# Fitting a nanobody to a Bacteroides outer membrane protein

A glutamate sits on a loop of the target, its negative charge flanked by a tyrosine and a proline. It belongs to a SusC/RagA family TonB-linked outer membrane protein from Bacteroides, and here a nanobody is fitted against it through a series of side-chain swaps. Every structure and every change in binding below is a computed prediction, with nothing measured at the bench.

The target sequence, which may be just one domain of the protein: MKKHLLFFLFLVLGSMLYAQGMKTVTGVVVDEYGEPMPGVSVVVKGTTNGTVTDLDGKFTITVPIGSILVFSFVGYQTMEVKVGANTGSIRVEMKPNYQNLDNTLD

The starting nanobody: DVQLVESGGGVVQPGGSLRLSCVASGYTSSIVRQGWYRQAPGKEREKVAHIDSRGYTYYADSAKGRFTISRDESKNTVYLQMNSLRPEDTAAYYCRALSRYYTAYYWGQGTLVTVSS

Backbone model:
Amino acid sequence: MKKHLLFFLFLVLGSMLYAQGMKTVTGVVVDEYGEPMPGVSVVVKGTTNGTVTDLDGKFTITVPIGSILVFSFVGYQTMEVKVGANTGSIRVEMKPNYQNLDNTLD
Amino acid sequence: DVQLVESGGGVVQPGGSLRLSCVASGYTSSIVRQGWYRQAPGKEREKVAHIDSRGYTYYADSAKGRFTISRDESKNTVYLQMNSLRPEDTAAYYCRALSRYYTAYYWGQGTLVTVSS
Repeated sequence: MKKHLLFFLFLVLGSMLYAQGMKTVTGVVVDEYGEPMPGVSVVVKGTTNGTVTDLDGKFTITVPIGSILVFSFVGYQTMEVKVGANTGSIRVEMKPNYQNLDNTLD
Repeated sequence: DVQLVESGGGVVQPGGSLRLSCVASGYTSSIVRQGWYRQAPGKEREKVAHIDSRGYTYYADSAKGRFTISRDESKNTVYLQMNSLRPEDTAAYYCRALSRYYTAYYWGQGTLVTVSS
């Protein structure tokens, strides 16, 4: 009984800690004109865990609380957003790299 | 690469109409969105309208009800039909395309629209 109770308690505690330690973040990424940006890379800093925004500029990603999301797109400044316990749906506005812009990108 | 060339700009009186054309060339199958933007002298460039690869359209408030964006895939051409033109529509109009393959935006060189009496 003590052995089975302790095992069951670990299973319950593990589930609760996992659920409290992870956060599903949703959001939309827009450019300097407010236009949804498809194809933006959204990656947890220091990992290979990531996703890409869809045609509506939307993303969904589940990450540990405290993670930093890195937003990247060719010709735009990298953006970082820290995920807190209260982070819900976010709107990320990307800013272009004006030093390299001449209406074309290579 | 993707290249965009605008045409159809000109001088019209208030209440008039113009149709702008944006011909795309190069790797056009990679384009997932095309749109029109405008910049009046001394002002920031602003979005007018776009159409995506699924045919969904968007219009800025200033364009709704007066402007229509459309695409002819056989000609790789996107049009902006501008009706009921007003002096405040005077601007350089630019075509913009988003390429999924290059994950990059491309711009045309622009076409001038002047609305004056």

Numbering runs sequentially along each chain, without an antibody scheme. At the start, that glutamate, the target's Glu35, is surrounded by the binder's Arg33, Tyr37, Lys47, His50 and Arg96. Nearby, the target's Pro38, Leu55 and Phe73 offer nonpolar surface to the binder's variable loops, or CDRs. Each variant is built on the best design so far, the incumbent, and compared with it.

## CDR1 and CDR2

Q: What does R33S do in CDR1?

A: It makes the nanobody less likely to bind, by the model. The binder's Arg33 forms a salt bridge with the target's Glu35, lies against Pro38 and hydrogen-bonds to the backbone of Pro36 and Leu55. With serine, no reliable binding arrangement emerges, plausibly because it has neither the reach nor the charge. The starting design stays.

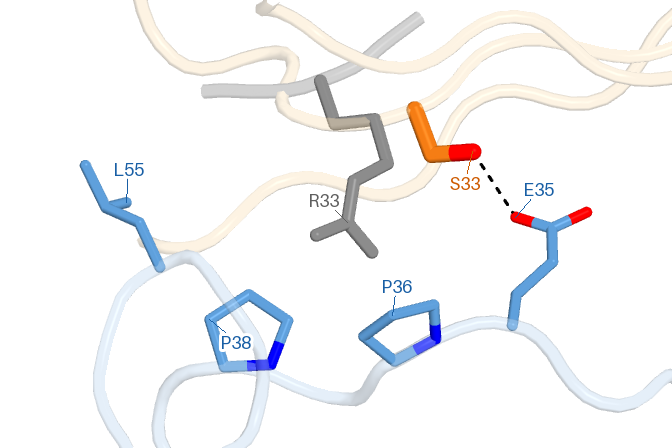
R33S, with the old side chain in gray, the new one in orange, and target Glu35, Pro36, Pro38 and Leu55 in blue. These views use one predicted model apiece and draw its polar contacts as dashes; only those that persist from model to model count as bonds in the text.

Q: How does Y58N fare in CDR2?

A: The model finds this variant more likely to bind, and it becomes the incumbent. Neither tyrosine nor asparagine keeps a lasting contact with the target here. Elsewhere, the binder's Arg33 lets go of target Pro38 and Leu55, and its Tyr37 loses a hydrogen bond to Glu35. The contacts do not explain the gain.

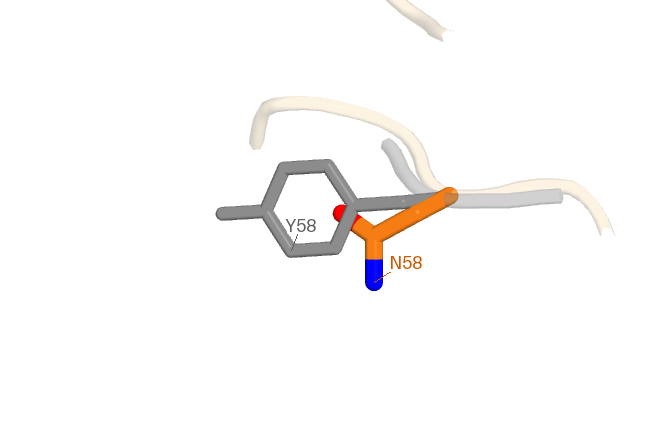
Y58N, with no target residue near enough to draw.

## Around the target's Pro38 and Gly39

Q: What happens with T103R in CDR3?

A: Predicted binding becomes more likely, and the swap is kept. Threonine rests against the target's Phe73, whereas arginine lies along target Gly39 and Val52 and hydrogen-bonds to the Gly39 backbone. Glycine leaves its backbone accessible, which may suit a polar tip. In the binder's framework, Tyr37 regains its bond to target Glu35 and Arg45 bonds to target Tyr33, although CDR3's Arg96 loses its bond to target Tyr76.

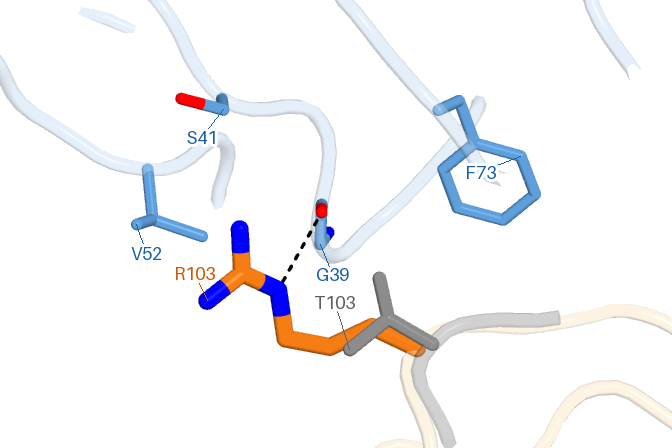
T103R beside target Gly39, Ser41, Val52 and Phe73.

Q: What about V32F in CDR1?

A: This variant is more likely to bind, according to the model, and takes over as incumbent. Valine touches only the target's Leu55, while phenylalanine spans Leu55 and Pro38, probably covering more nonpolar surface. The binder's Arg100 also settles against Leu55, and its Arg103 adds a hydrogen bond to target Ser41.

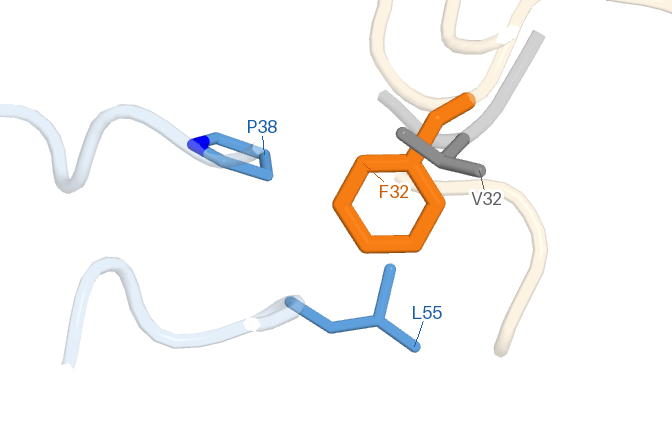
V32F with target Pro38 and Leu55.

Q: What is the effect of L98Y in CDR3?

A: The model rates it less likely to bind, so Leu98 stays. Leucine sits against the target's Pro38. Tyrosine keeps that contact, bonds to the proline's backbone and reaches Phe73, but the binder loses its hydrogen bonds to target Tyr33 and Ser41 and its contact with Val74. The larger ring may gain its contacts at its neighbours' expense.

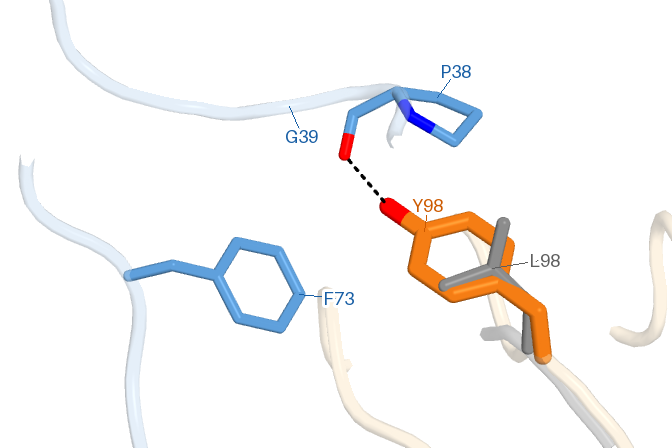
L98Y near target Pro38, Gly39 and Phe73.

Q: How does R103V compare with the incumbent?

A: It is far less likely to bind, by the model, and is dropped. Valine touches the target's Gly39 and Phe73, but its side chain cannot make arginine's hydrogen bonds to Gly39 and Ser41, and it misses Val52. The binder's Tyr37 also parts from target Glu35. A short, branched, nonpolar side chain seems a poor match here.

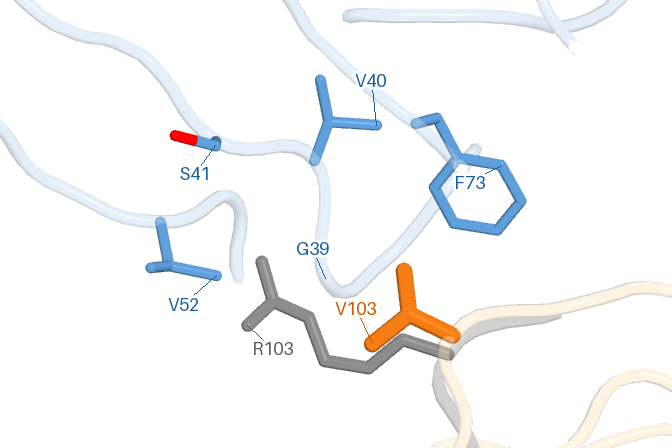
R103V alongside target Gly39, Val40, Ser41, Val52 and Phe73.

## The acidic loop and its neighbours

Q: What comes of H50R+R96V, in CDR2 and CDR3?

A: Binding becomes much less likely in the model, and neither swap is kept. The binder's His50 hydrogen-bonds to target Glu35, while its Arg96 forms salt bridges with Asp31 and Glu35 and leans on Tyr33. The variant cannot be placed with confidence. Valine removes a charge and arginine may crowd the glutamate, but their effects cannot be separated here.

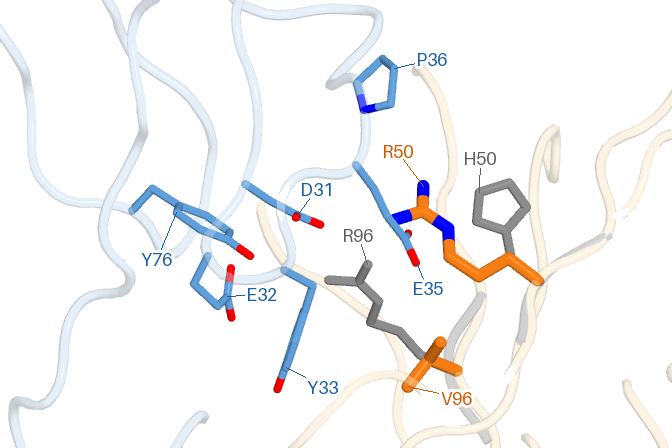
H50R+R96V laid onto the earlier design's pose, with target Asp31, Tyr33, Glu35 and Tyr76 among the residues drawn.

Q: And F32L+Y105F, in CDR1 and CDR3?

A: By the model, this pair is far less likely to bind, and the incumbent stands. The binder's Leu32 still touches target Pro38 and Leu55. Its Phe105 stays against target Phe73 and Tyr76 but lacks the hydroxyl that bonds to Asp31. Binder Arg33 picks up a salt bridge to Asp31, while Arg100 leaves target Leu55 and Arg103 loses its bond to target Ser41. This variant alone cannot assign the loss to either swap.

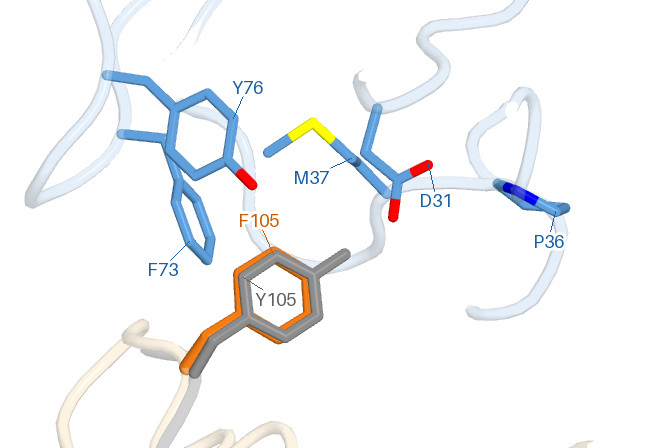
The Y105F swap among target Asp31, Pro36, Met37, Phe73 and Tyr76.

Q: What does R103T, a return to the starting residue, do?

A: It leaves the design much less likely to bind in the prediction, so arginine remains. Threonine falls back onto the target's Phe73, giving up Gly39, Ser41 and Val52. As with valine, the framework's hydrogen bonds to target Glu35 and Tyr33 vanish. Both residues branch close to the backbone, a shape that may seat the loop less well.

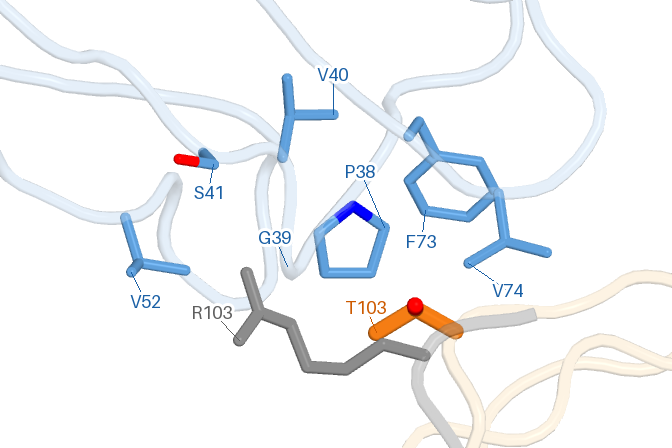
R103T with target residues including Gly39, Ser41, Val52 and Phe73.

Q: How does H50K fare in CDR2?

A: The model judges it far less likely to bind, and His50 is retained. Histidine both rests against the target's Glu35 and hydrogen-bonds to it, whereas lysine yields no dependable complex. A positive charge facing an acid is apparently not enough. With the binder's Arg33, Lys47 and Arg96 already there, the compact ring may matter more than extra charge.

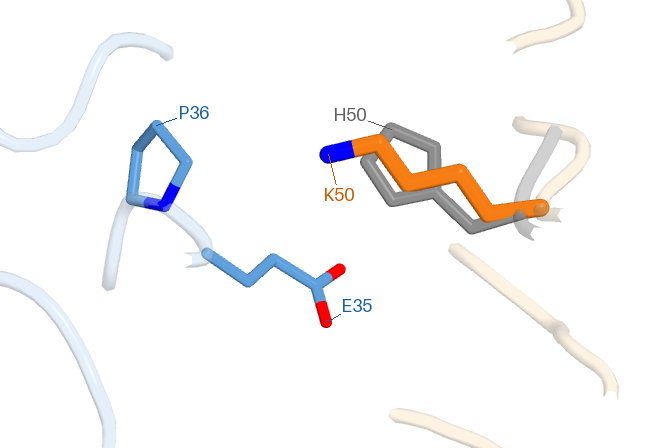
H50K next to target Glu35 and Pro36.

Q: What follows from Y105H in CDR3?

A: This variant is much less likely to bind, the model says, and is set aside. The binder's Tyr105 lies against target Phe73 and Tyr76 and bonds to Asp31. With histidine, the nanobody's placement becomes uncertain. A smaller, more polar ring probably serves this aromatic patch poorly.

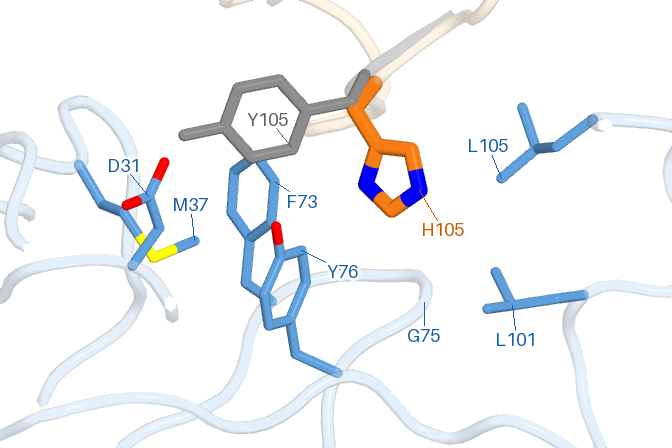
Y105H amid target residues including Asp31, Met37, Phe73 and Tyr76.

## The flanks at the target's Val74 and Leu55

Q: What does R100V+A104R do in CDR3?

A: Together the swaps make binding more likely, by the model, and both enter the incumbent. The binder's Val100 only grazes target Pro38 and Leu55, where arginine rested against Leu55. Its Arg104 keeps alanine's contact with target Val74 and adds a hydrogen bond to the backbone of target Leu105. That added reach could help, but neither swap is tested alone.

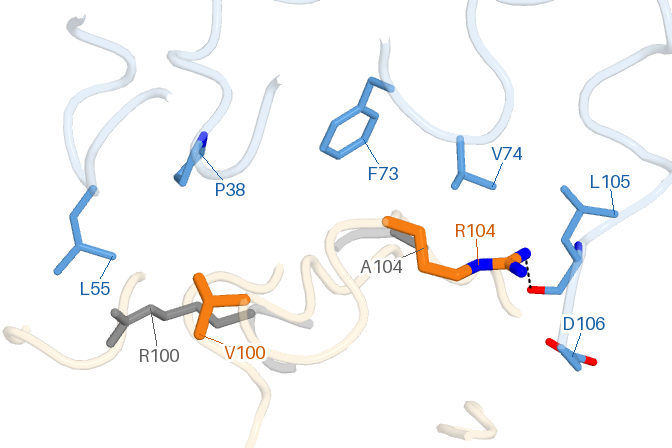
R100V+A104R with target Pro38, Leu55, Phe73, Val74, Leu105 and Asp106.

Q: What about R54Y in CDR2?

A: The predicted chance of binding is about the same, and the incumbent stays. The binder's Arg54 forms a salt bridge with target Asp56, whereas tyrosine merely brushes Leu55. The bridge seems to contribute little, perhaps because water competes well for both charges.

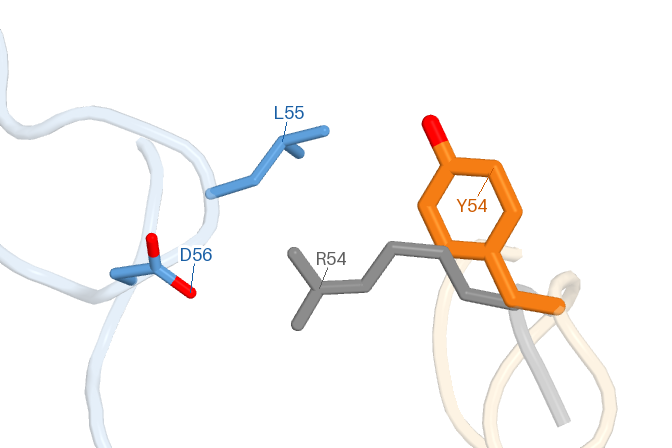
R54Y near target Leu55 and Asp56.

Q: How does the reversal F32V turn out?

A: The nanobody is less likely to bind, by the model, so Phe32 is kept. Valine touches both Pro38 and Leu55 on the target this time, but the binder shifts position and its Arg103 loses the bond to target Ser41. The larger ring may fill this space while letting the rest of the interface stay seated.

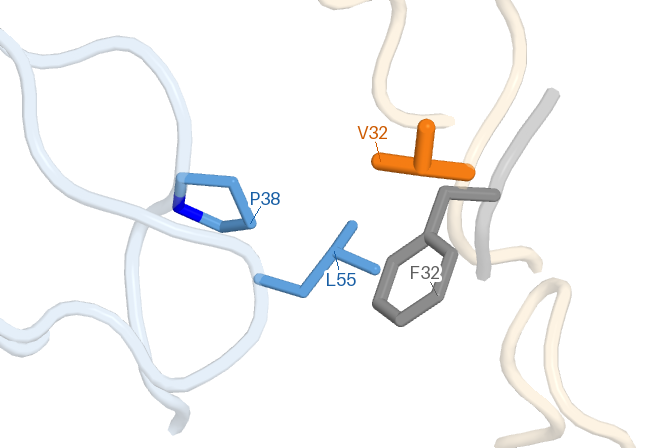
F32V beside target Pro38 and Leu55.

Q: What does Y105F do by itself?

A: The model finds it about as likely to bind, and tyrosine stays. Phenylalanine loses the target's Asp31 but holds on to Phe73 and Tyr76, suggesting that the ring matters more than the hydroxyl. This casts suspicion on F32L in the earlier pair, although the incumbent has changed since then.

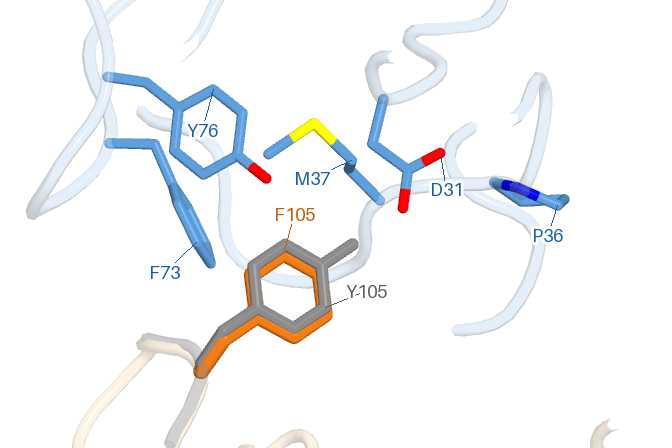
Y105F with target Asp31, Pro36, Met37, Phe73 and Tyr76.

Q: And R54K in CDR2?

A: It is neither clearly more nor less likely to bind in the model, and is not adopted. Lysine keeps the positive charge but loses the salt bridge to target Asp56 and finds no lasting partner. Again, that bridge looks dispensable.

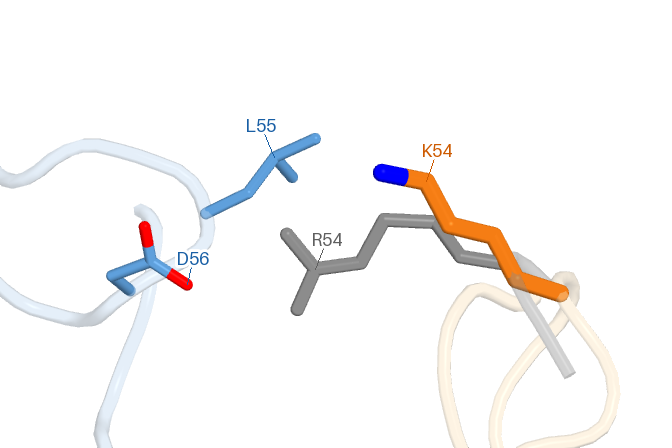
R54K near target Leu55 and Asp56.

## The target's backbone from Pro36 to Gly39

Q: What is the effect of R103N?

A: The modelled likelihood of binding hardly moves, and Arg103 stays. Asparagine touches the target's Gly39 without arginine's hydrogen bonds or its contact with Val52, so those appear inessential, at least in this incumbent. Unlike valine and threonine, it stays off target Phe73 and leaves binder Tyr37 on target Glu35. Avoiding a branch next to the backbone may count for more than charge.

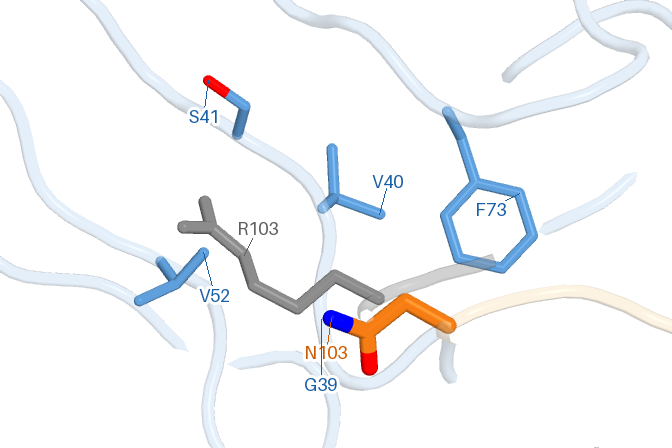
R103N alongside target Gly39, Val40, Ser41, Val52 and Phe73.

Q: How does R33N fare in CDR1?

A: It comes out less likely to bind, by the model, and is discarded. Arginine's salt bridge to target Glu35 and its bond to the Pro36 backbone give way to glancing contacts with Pro36, Pro38 and Leu55. The binder's Phe32 also loses target Pro38, and its Tyr37 loses Glu35. Like serine, asparagine seems to lack the length and charge this position needs.

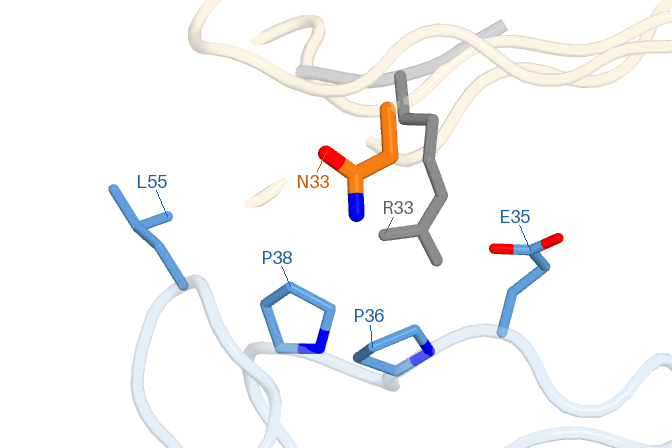
R33N with target Glu35, Pro36, Pro38 and Leu55.

## The whole interface

The best design carries V32F+Y58N+R100V+T103R+A104R. By the model it is far more likely to bind than the starting nanobody, and its interface is predicted with confidence.

Its sequence: DVQLVESGGGVVQPGGSLRLSCVASGYTSSIFRQGWYRQAPGKEREKVAHIDSRGYTNYADSAKGRFTISRDESKNTVYLQMNSLRPEDTAAYYCRALSVYYRRYYWGQGTLVTVSS

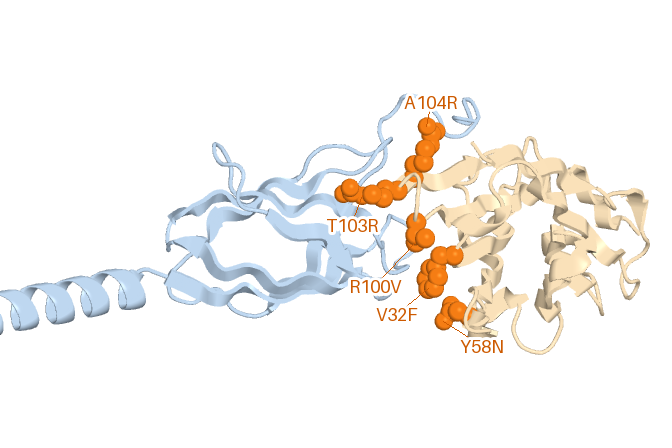
The final complex, with the target in pale blue, the binder in pale orange and the side chains that differ from the start as orange spheres.

The predictions favor a binder that surrounds the target's Glu35 with positive charges and hydrogen-bond donors: Arg33, Tyr37, Lys47, His50 and Arg96. Of these, only Arg33 and His50 are tested singly, and the model prefers each to its replacements.

Around that core, the predictions favor phenylalanine at binder position 32 across target Pro38 and Leu55, leucine at 98 against Pro38, and tyrosine or phenylalanine at 105 against target Phe73 and Tyr76. Arginine or asparagine suits binder position 103, beside target Gly39. Y58N helps for reasons the contacts do not reveal, R100V+A104R helps as a pair, and binder position 54 tolerates both replacements tried.

The choices to avoid in the binder, by the model, are short neutral side chains at 33, lysine at 50, valine at 32, tyrosine at 98, valine or threonine at 103 and histidine at 105, along with the pairs H50R+R96V and F32L+Y105F.